Biochemist: The target is a DRBM domain-containing protein from Erysiphe.

Target sequence: MGVKQGKLRDLCFRRQWALPKYSVAPCYSGFICTLAVAGQEFSGLWAETDEEAKENAAEKALKDLV

Starting antibody Fv, numbered sequentially along each chain: VH: EVKLQESGPGLVAPSQSLSITCTVSGFSLTSYAVNWVRQPPGKGLEWLGMIRTGGSTDYNSALKSRLSISKDNSKSQVFLKMNSLQTDDTARYYCAREKKIDQGPLIDYWGQGTSVTVSS VL: DIELTQSPASLAVSLGQRATISCRASKSLSLFGINYLFWYQQKPGQPPKLLIYLASNRASGVPDRFWGSGSGTDFTLNIHPVEEEDAATYYCQHMYEIPSTFGAGTKLEIK

In silico complex, binder last:
Amino acid sequence: MGVKQGKLRDLCFRRQWALPKYSVAPCYSGFICTLAVAGQEFSGLWAETDEEAKENAAEKALKDLV
Amino acid sequence: EVKLQESGPGLVAPSQSLSITCTVSGFSLTSYAVNWVRQPPGKGLEWLGMIRTGGSTDYNSALKSRLSISKDNSKSQVFLKMNSLQTDDTARYYCAREKKIDQGPLIDYWGQGTSVTVSS
Amino acid sequence: DIELTQSPASLAVSLGQRATISCRASKSLSLFGINYLFWYQQKPGQPPKLLIYLASNRASGVPDRFWGSGSGTDFTLNIHPVEEEDAATYYCQHMYEIPSTFGAGTKLEIK
């Protein structure tokens, strides 16, 4: 997927914010991703792949930034 | 109802290979990962490996050269194969369901296990 | 690989008293403030049963007299008050990284 990551990038473009910075950490059989955007930090749900973990972090950021 | 059931050979000769089948019901292997754990008689638990929903695997580093985990989603079966058995591979072998929660995984359901004895 | 050291190897506790079981990890199990340490109860002839997940959360159906605490490398399972049915072997497990490992177990007996 990548839809939420794309939407977050587009939001940053419209708001003239720096692009999001994703940090992926392994955790057992999967990953947790955190991201920094607009001076805030967001942590996504655990996922089995790094791409899914990034998508989860982007989803959290989009929900909270409204 | 969630159920896991292991089926294996019982008795195996040294140097032979072990094949155990974990048959699951009440959930889909496309939604839950499965872990394998063994327990020698009167001893503790040893993690063997796991298979993810997408089919990728990871193994106990000490056993990795001898282990293979695979599955058939349509048959609701997970397979453990171990080569070159020795007497210290004698144990009860369990499969267990790995559940995804918000912050990570946990193991919520275990089979009863199947006993494997490696003996001449 | 992360080693988990349980202590004591066995203990005997009177009914109604507190049992305290320690699990020490060779490496911190903390990631973003979450501790990937789990406790299981195993009675003879049965598979392990999950008691505590993520160091301090009780699994469904587990009585309040069981609780976990600790962080980083040092973790504790407490049972208070101890009841007859608590006679079992208790294991800690980490799910921080691959491979996962278990502690050697602590056998609890009722005096």
């Amino acid at each position: 997927m990548g839809v939420k990551q794309g939407k977050l990038r587009d939001l940053c473009f419209r708001r003239q914010w720096a692009l999001p910075k994703y940090s992926v950490a392994p955790c057992y059989s999967g990953f947790i991703c955190t991201l920094a955007v607009a001076g805030q930090e967001f942590s996504g749900l655990w996922a089995e792949t790094d791409e899914e973990a990034k998508e989860n972090a982007a989803e959290k950021a989009l929900k909270d930034l409204v | 109802e969630v159920k896991l059931q292991e089926s294996g050979p019982g008795l195996v000769a040294p140097s032979q290979s072990l094949s155990i089948t974990c048959t699951v019901s009440g959930f889909s292997l496309t939604s839950y990962a499965v872990n394998w754990v063994r327990q020698p008689p009167g001893k503790g638990l040893e993690w063997l490996g796991m298979i993810r929903t997408g089919g990728s695997t990871d193994y106990n580093s000490a056993l990795k050269s001898r282990l293979s985990i695979s599955k058939d989603n349509s048959k609701s079966q997970v397979f453990l194969k171990m080569n070159s058995l020795q007497t210290d591979d004698t144990a009860r072998y369990y499969c267990a369901r790995e559940k995804k929660i918000d912050q990570g995984p946990l193991i919520d359901y275990w089979g009863q296990g199947t006993s494997v004895t490696v003996s001449s | 690989d992360i080693e988990l050291t349980q202590s004591p190897a066995s203990l005997a506790v009177s009914l109604g008293q507190r049992a305290t079981i320690s699990c020490r990890a060779s490496k911190s199990l903390s990631l973003f403030g979450i501790n990937y340490l789990f406790w299981y109860q195993q009675k003879p002839g049965q598979p392990p049963k999950l008691l505590i997940y993520l160091a301090s959360n009780r699994a469904s159906g587990v009585p309040d007299r069981f609780w976990g605490s600790g962080s980083g490398t040092d973790f504790t399972l407490n049972i208070h008050p101890v009841e007859e049915e608590d006679a079992a072997t208790y294991y800690c497990q980490h799910m921080y990284e691959i491979p996962s490992t278990f502690g050697a177990g602590t056998k609890l007996e009722i005096k």

Structural biologist: All structures here are computed, and every verdict on binding expresses the predicted quality of an interface, with no experiment behind it.

Biochemist: Writing H: for the heavy chain, L: for the light chain and no prefix for the target, what does H:A33D do in CDR-H1?

Structural biologist: It comes out behind the starting design in the prediction. The alanine only grazes E48, while aspartate sets a negative charge beside that glutamate. H:E98 loses its own close approach to E48, but the new repulsion probably outweighs that relief.

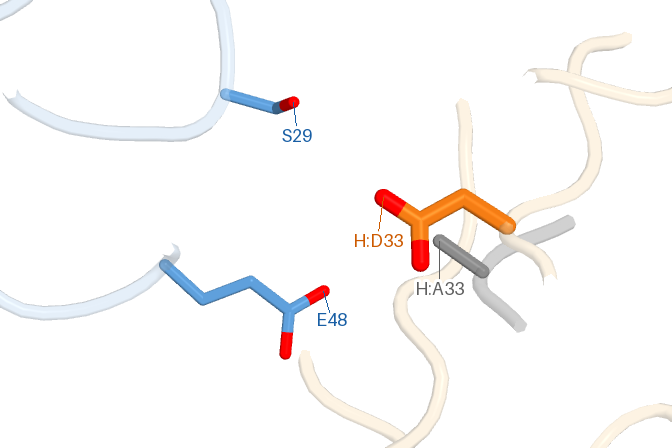
H:A33D near target S29 and E48, with the old side chain gray, the new one orange and target residues blue. The close-ups each come from a single predicted structure, whose polar contacts are dashed; the text counts only contacts that most of the models share.

Biochemist: What about H:P105V, in CDR-H3?

Structural biologist: This mutant comes out ahead and becomes the parent sequence. Valine rests against Y28 and W46, as proline does, but the loop's other contacts shift. H:I101 takes over from H:D102 in backbone hydrogen bonding with W46, and H:E98 settles against Y28, clear of E48. Removing the proline ring may let the loop fit better while keeping a hydrophobic contact with both aromatics.

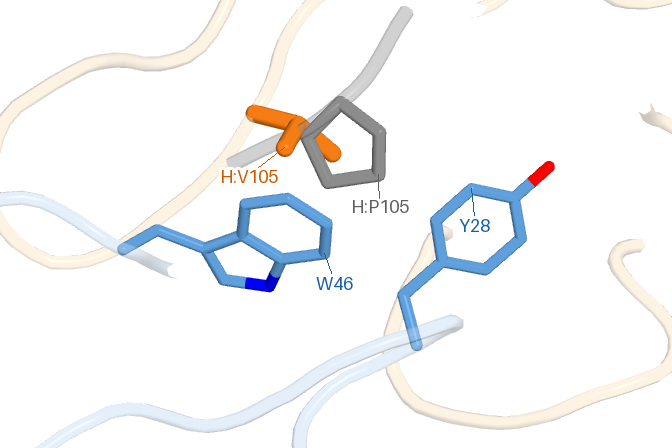
H:P105V beside target Y28 and W46.

Biochemist: And H:A33W?

Structural biologist: It falls far behind the parent sequence, and no reliable bound arrangement emerges, so I cannot describe new contacts. Since aspartate also does poorly, I infer that this spot near E48 suits a small, uncharged residue.

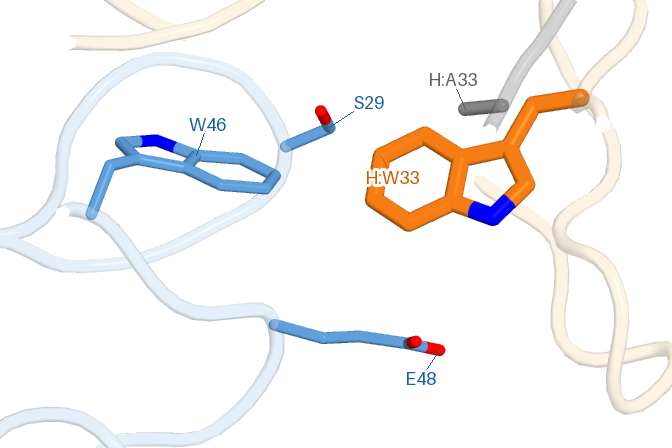
H:A33W with target S29, W46 and E48.

Biochemist: How does L:F32Q fare in CDR-L1?

Structural biologist: The prediction puts it about level. Phenylalanine lies across the strand residues S23, A25, I32 and T34, whereas glutamine only brushes that surface. CDR-H3 also returns to bonding W46 through H:D102. The contacts don't explain why losing the aromatic packing costs so little.

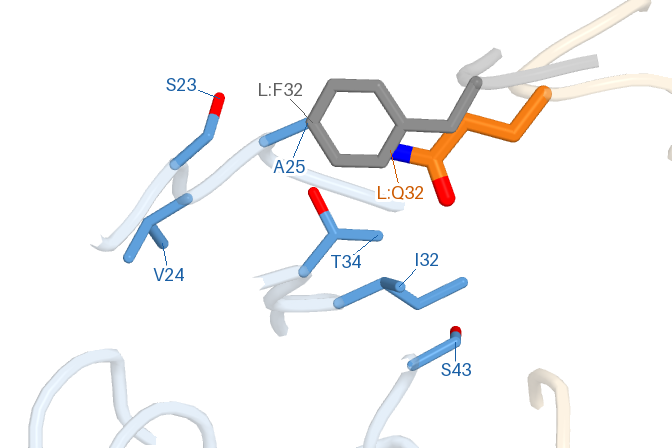
L:F32Q over target S23, V24, A25, I32, T34 and S43.

Biochemist: What happens with H:T53H in CDR-H2?

Structural biologist: That one comes out behind. Both residues press against E48 and hydrogen-bond to it through backbone and side chain, so the contacts offer no clear cause. The compact threonine may simply fit with less strain.

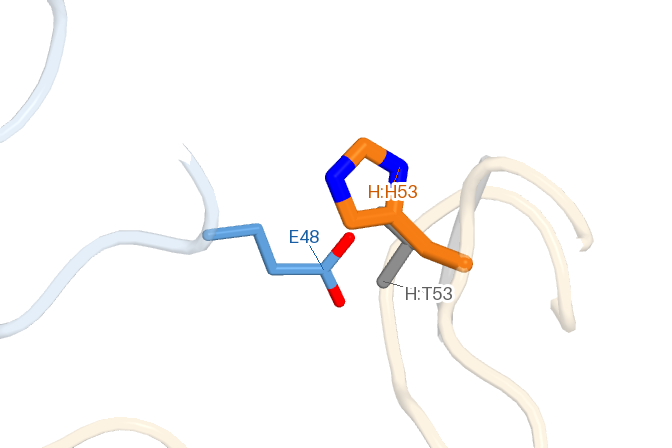
H:T53H next to target E48.

Biochemist: And L:I98F, in CDR-L3?

Structural biologist: There is no real change. Phenylalanine covers Y28 and S29 just as isoleucine does, so either hydrophobic shape seems acceptable. The backbone bond to W46 again passes from H:I101 to H:D102, without an evident penalty.

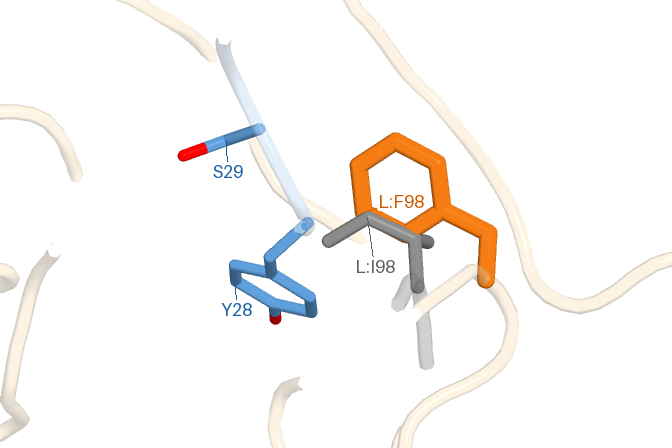
L:I98F against target Y28 and S29.

Biochemist: Back in CDR-H3, what does H:G104R do?

Structural biologist: It ends up far behind. Glycine sits lightly against I32 and W46, and arginine keeps only a glancing contact with W46. H:I101 loses its backbone bond to W46, H:Q103 loses its hydrogen bond to S43, and H:E98 is near the like-charged E48 again. The loop may need glycine's small size or backbone freedom.

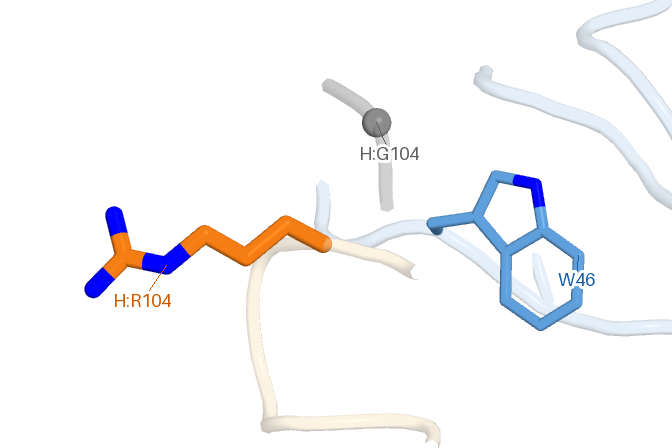
H:G104R beside target W46.

Biochemist: What about L:L31F in CDR-L1?

Structural biologist: The prediction places it behind the parent sequence. Leucine nestles against A25, C27 and I32, while phenylalanine keeps A25 and I32 but misses C27. A branched side chain probably matches this patch better than a flat ring. CDR-H3 shifts too, but the same shift occurs in mutants that stay level.

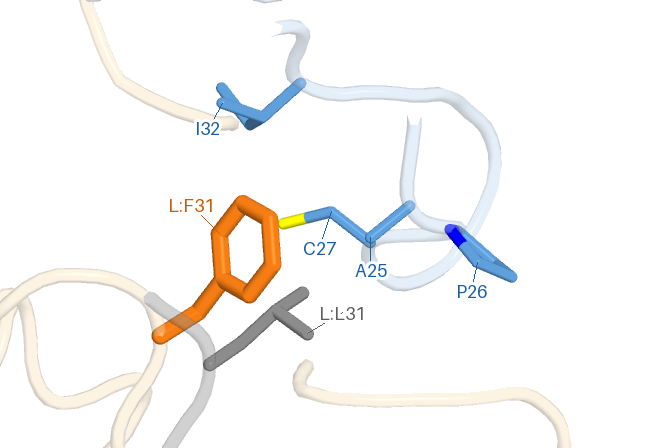
L:L31F among target A25, P26, C27 and I32.

Biochemist: How does H:N35V turn out in CDR-H1?

Structural biologist: It comes out ahead, so the parent sequence now carries H:P105V + H:N35V. Asparagine hydrogen-bonds to Y28, which valine hardly reaches. However, H:E98 now makes a hydrogen bond to Y28, and H:D102 gains one to the G44 backbone. My reading is that the tyrosine finds a better partner in the charged glutamate.

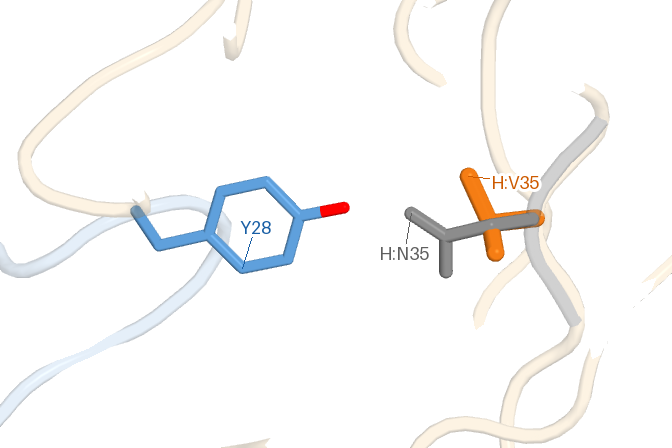
H:N35V near target Y28.

Biochemist: And L:M95L in CDR-L3?

Structural biologist: The two are about even. Leucine leans on Y28 as methionine does, and an added contact between H:K100 and L45 makes no evident difference. Similar size and hydrophobicity appear to be enough here.

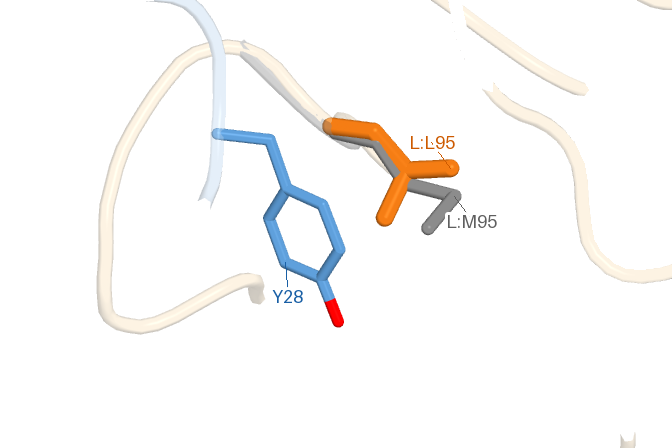
L:M95L against target Y28.

Biochemist: What if H:D102N removes a charge from CDR-H3?

Structural biologist: The outcome is essentially unchanged. Aspartate hydrogen-bonds to the G44 backbone, whereas asparagine just rests against G44, and H:K100 picks up L45. In this parent sequence, neither that bond nor the charge seems decisive.

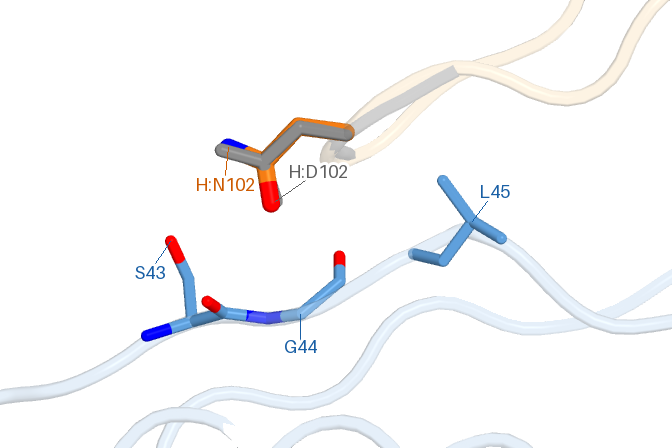
H:D102N alongside target S43, G44 and L45.

Biochemist: What does H:E98P do in the same loop?

Structural biologist: It comes out behind. Glutamate both touches Y28 and hydrogen-bonds to it, while proline makes no lasting contact with the target. The bond from H:D102 to G44 also disappears. This supports a role for the glutamate in holding Y28, although proline could also distort the loop.

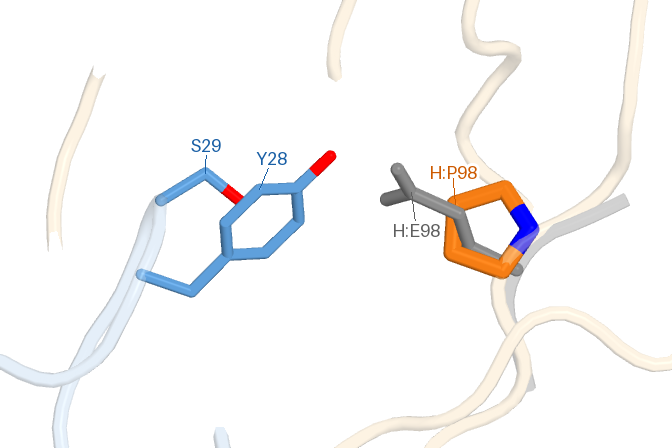
H:E98P near target Y28 and S29.

Biochemist: And H:G104K?

Structural biologist: Lysine lands far behind the parent sequence. It merely skims W46 and loses glycine's light contact with I32. The W46 backbone bond passes from H:I101 to H:D102, which lets go of G44, and H:Q103 comes off S43. As with arginine, a long side chain seems to unsettle its neighbors while adding little itself.

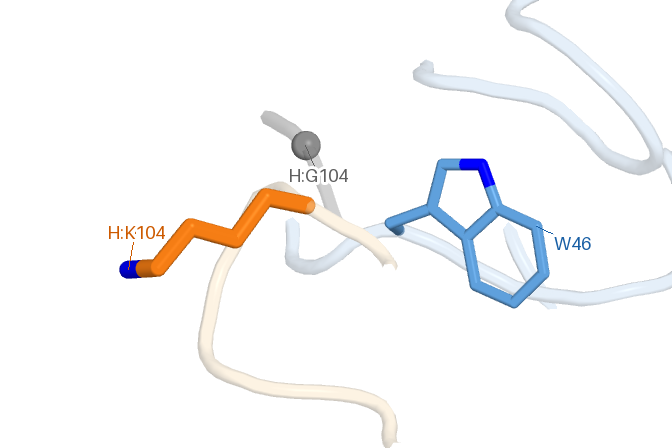
H:G104K beside target W46.

Biochemist: How does an aromatic residue do there, with H:G104Y?

Structural biologist: It comes out behind, though by less than arginine or lysine. Tyrosine also just skims W46, and the loop's contacts change as they do with lysine, while L:L31 gains A25. Positive charge therefore cannot be the whole problem, and all three replacements point to a need for glycine's size or flexibility.

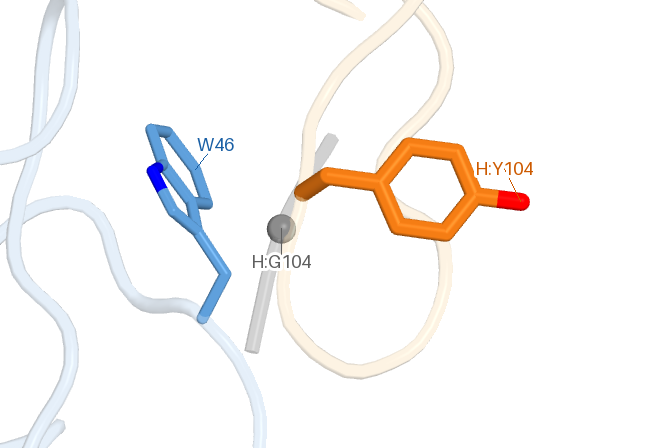
H:G104Y beside target W46.

Biochemist: What about H:R52L in CDR-H2?

Structural biologist: It stays roughly level. Arginine hydrogen-bonds to the S29 backbone and lies against S29 and E48, while leucine retains only the E48 contact. That suggests the bond and the positive charge add little on balance.

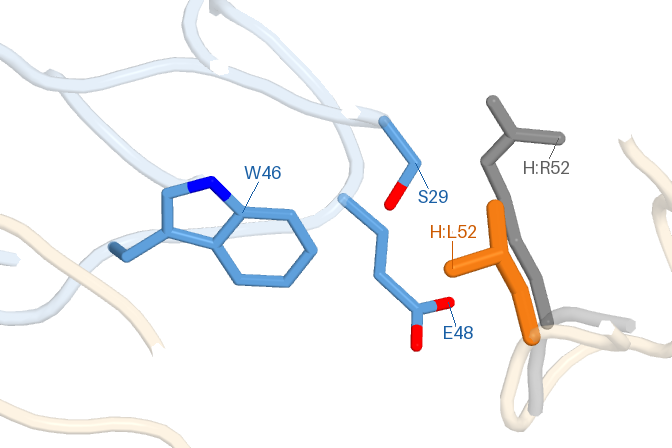
H:R52L with target S29, W46 and E48.

Biochemist: And L:Y36Q in CDR-L1?

Structural biologist: This replacement comes out ahead and joins the parent sequence. Glutamine touches C27 just as tyrosine does, and the visible gains are in CDR-H3. H:K100 forms a salt bridge with E52, and H:D102 trades its G44 backbone bond for a salt bridge with K60. The slimmer side chain may let the antibody settle within reach of these helical residues, though the link is indirect.

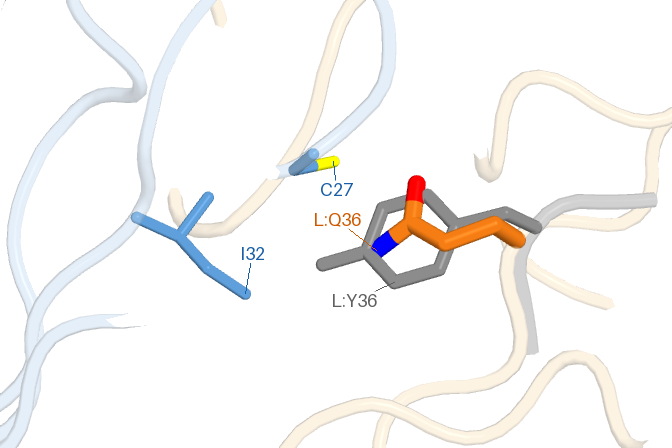
L:Y36Q near target C27 and I32.

Biochemist: Which design is best overall?

Structural biologist: The one with H:P105V + H:N35V + L:Y36Q. It comes out far ahead of the starting design in the prediction, and its interface is modelled with confidence.

Final sequences: VH: EVKLQESGPGLVAPSQSLSITCTVSGFSLTSYAVVWVRQPPGKGLEWLGMIRTGGSTDYNSALKSRLSISKDNSKSQVFLKMNSLQTDDTARYYCAREKKIDQGVLIDYWGQGTSVTVSS VL: DIELTQSPASLAVSLGQRATISCRASKSLSLFGINQLFWYQQKPGQPPKLLIYLASNRASGVPDRFWGSGSGTDFTLNIHPVEEEDAATYYCQHMYEIPSTFGAGTKLEIK

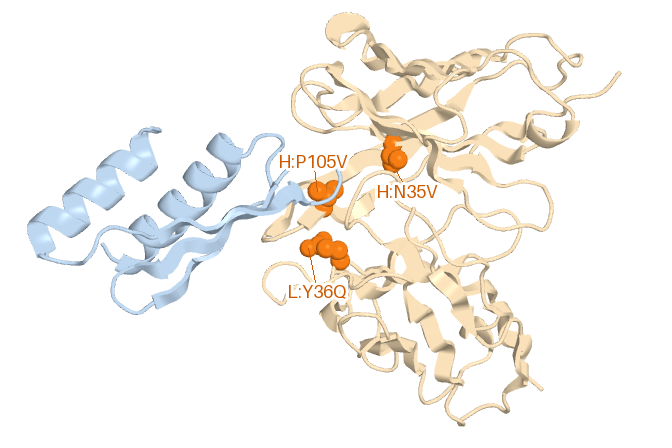
The whole final complex, with the target pale blue, the binder pale orange and side chains that differ from the start as orange spheres.

Biochemist: So what does this target want from a binder?

Structural biologist: The predictions favor enclosing Y28. Nonpolar side chains at H:V105, L:M95 and L:I98 surround it, with some latitude at the two light-chain positions. H:W47 and H:E98 hydrogen-bond to it, L:Y96 binds its backbone, and valine is preferred to asparagine at H:35.

They also favor a CDR-H3 that pairs backbone to backbone with G44 and W46, through H:Q103 and H:I101, and keeps glycine at H:104. In the best model, positive H:K100 meets E52 and negative H:D102 meets K60, although the separate worth of those bridges is untested. Near E48, small H:A33 and hydrogen-bonding H:T53 do best. Around C27, leucine at L:31 and glutamine at L:36 are preferred to the aromatics tried, while L:32 and H:52 are more forgiving.

The things to avoid are negative charge or bulk at H:33, large side chains at H:104, proline at H:98, histidine at H:53 and phenylalanine at L:31. Each predicted gain comes with better contacts by other residues, so judge a replacement by its effect on the whole interface.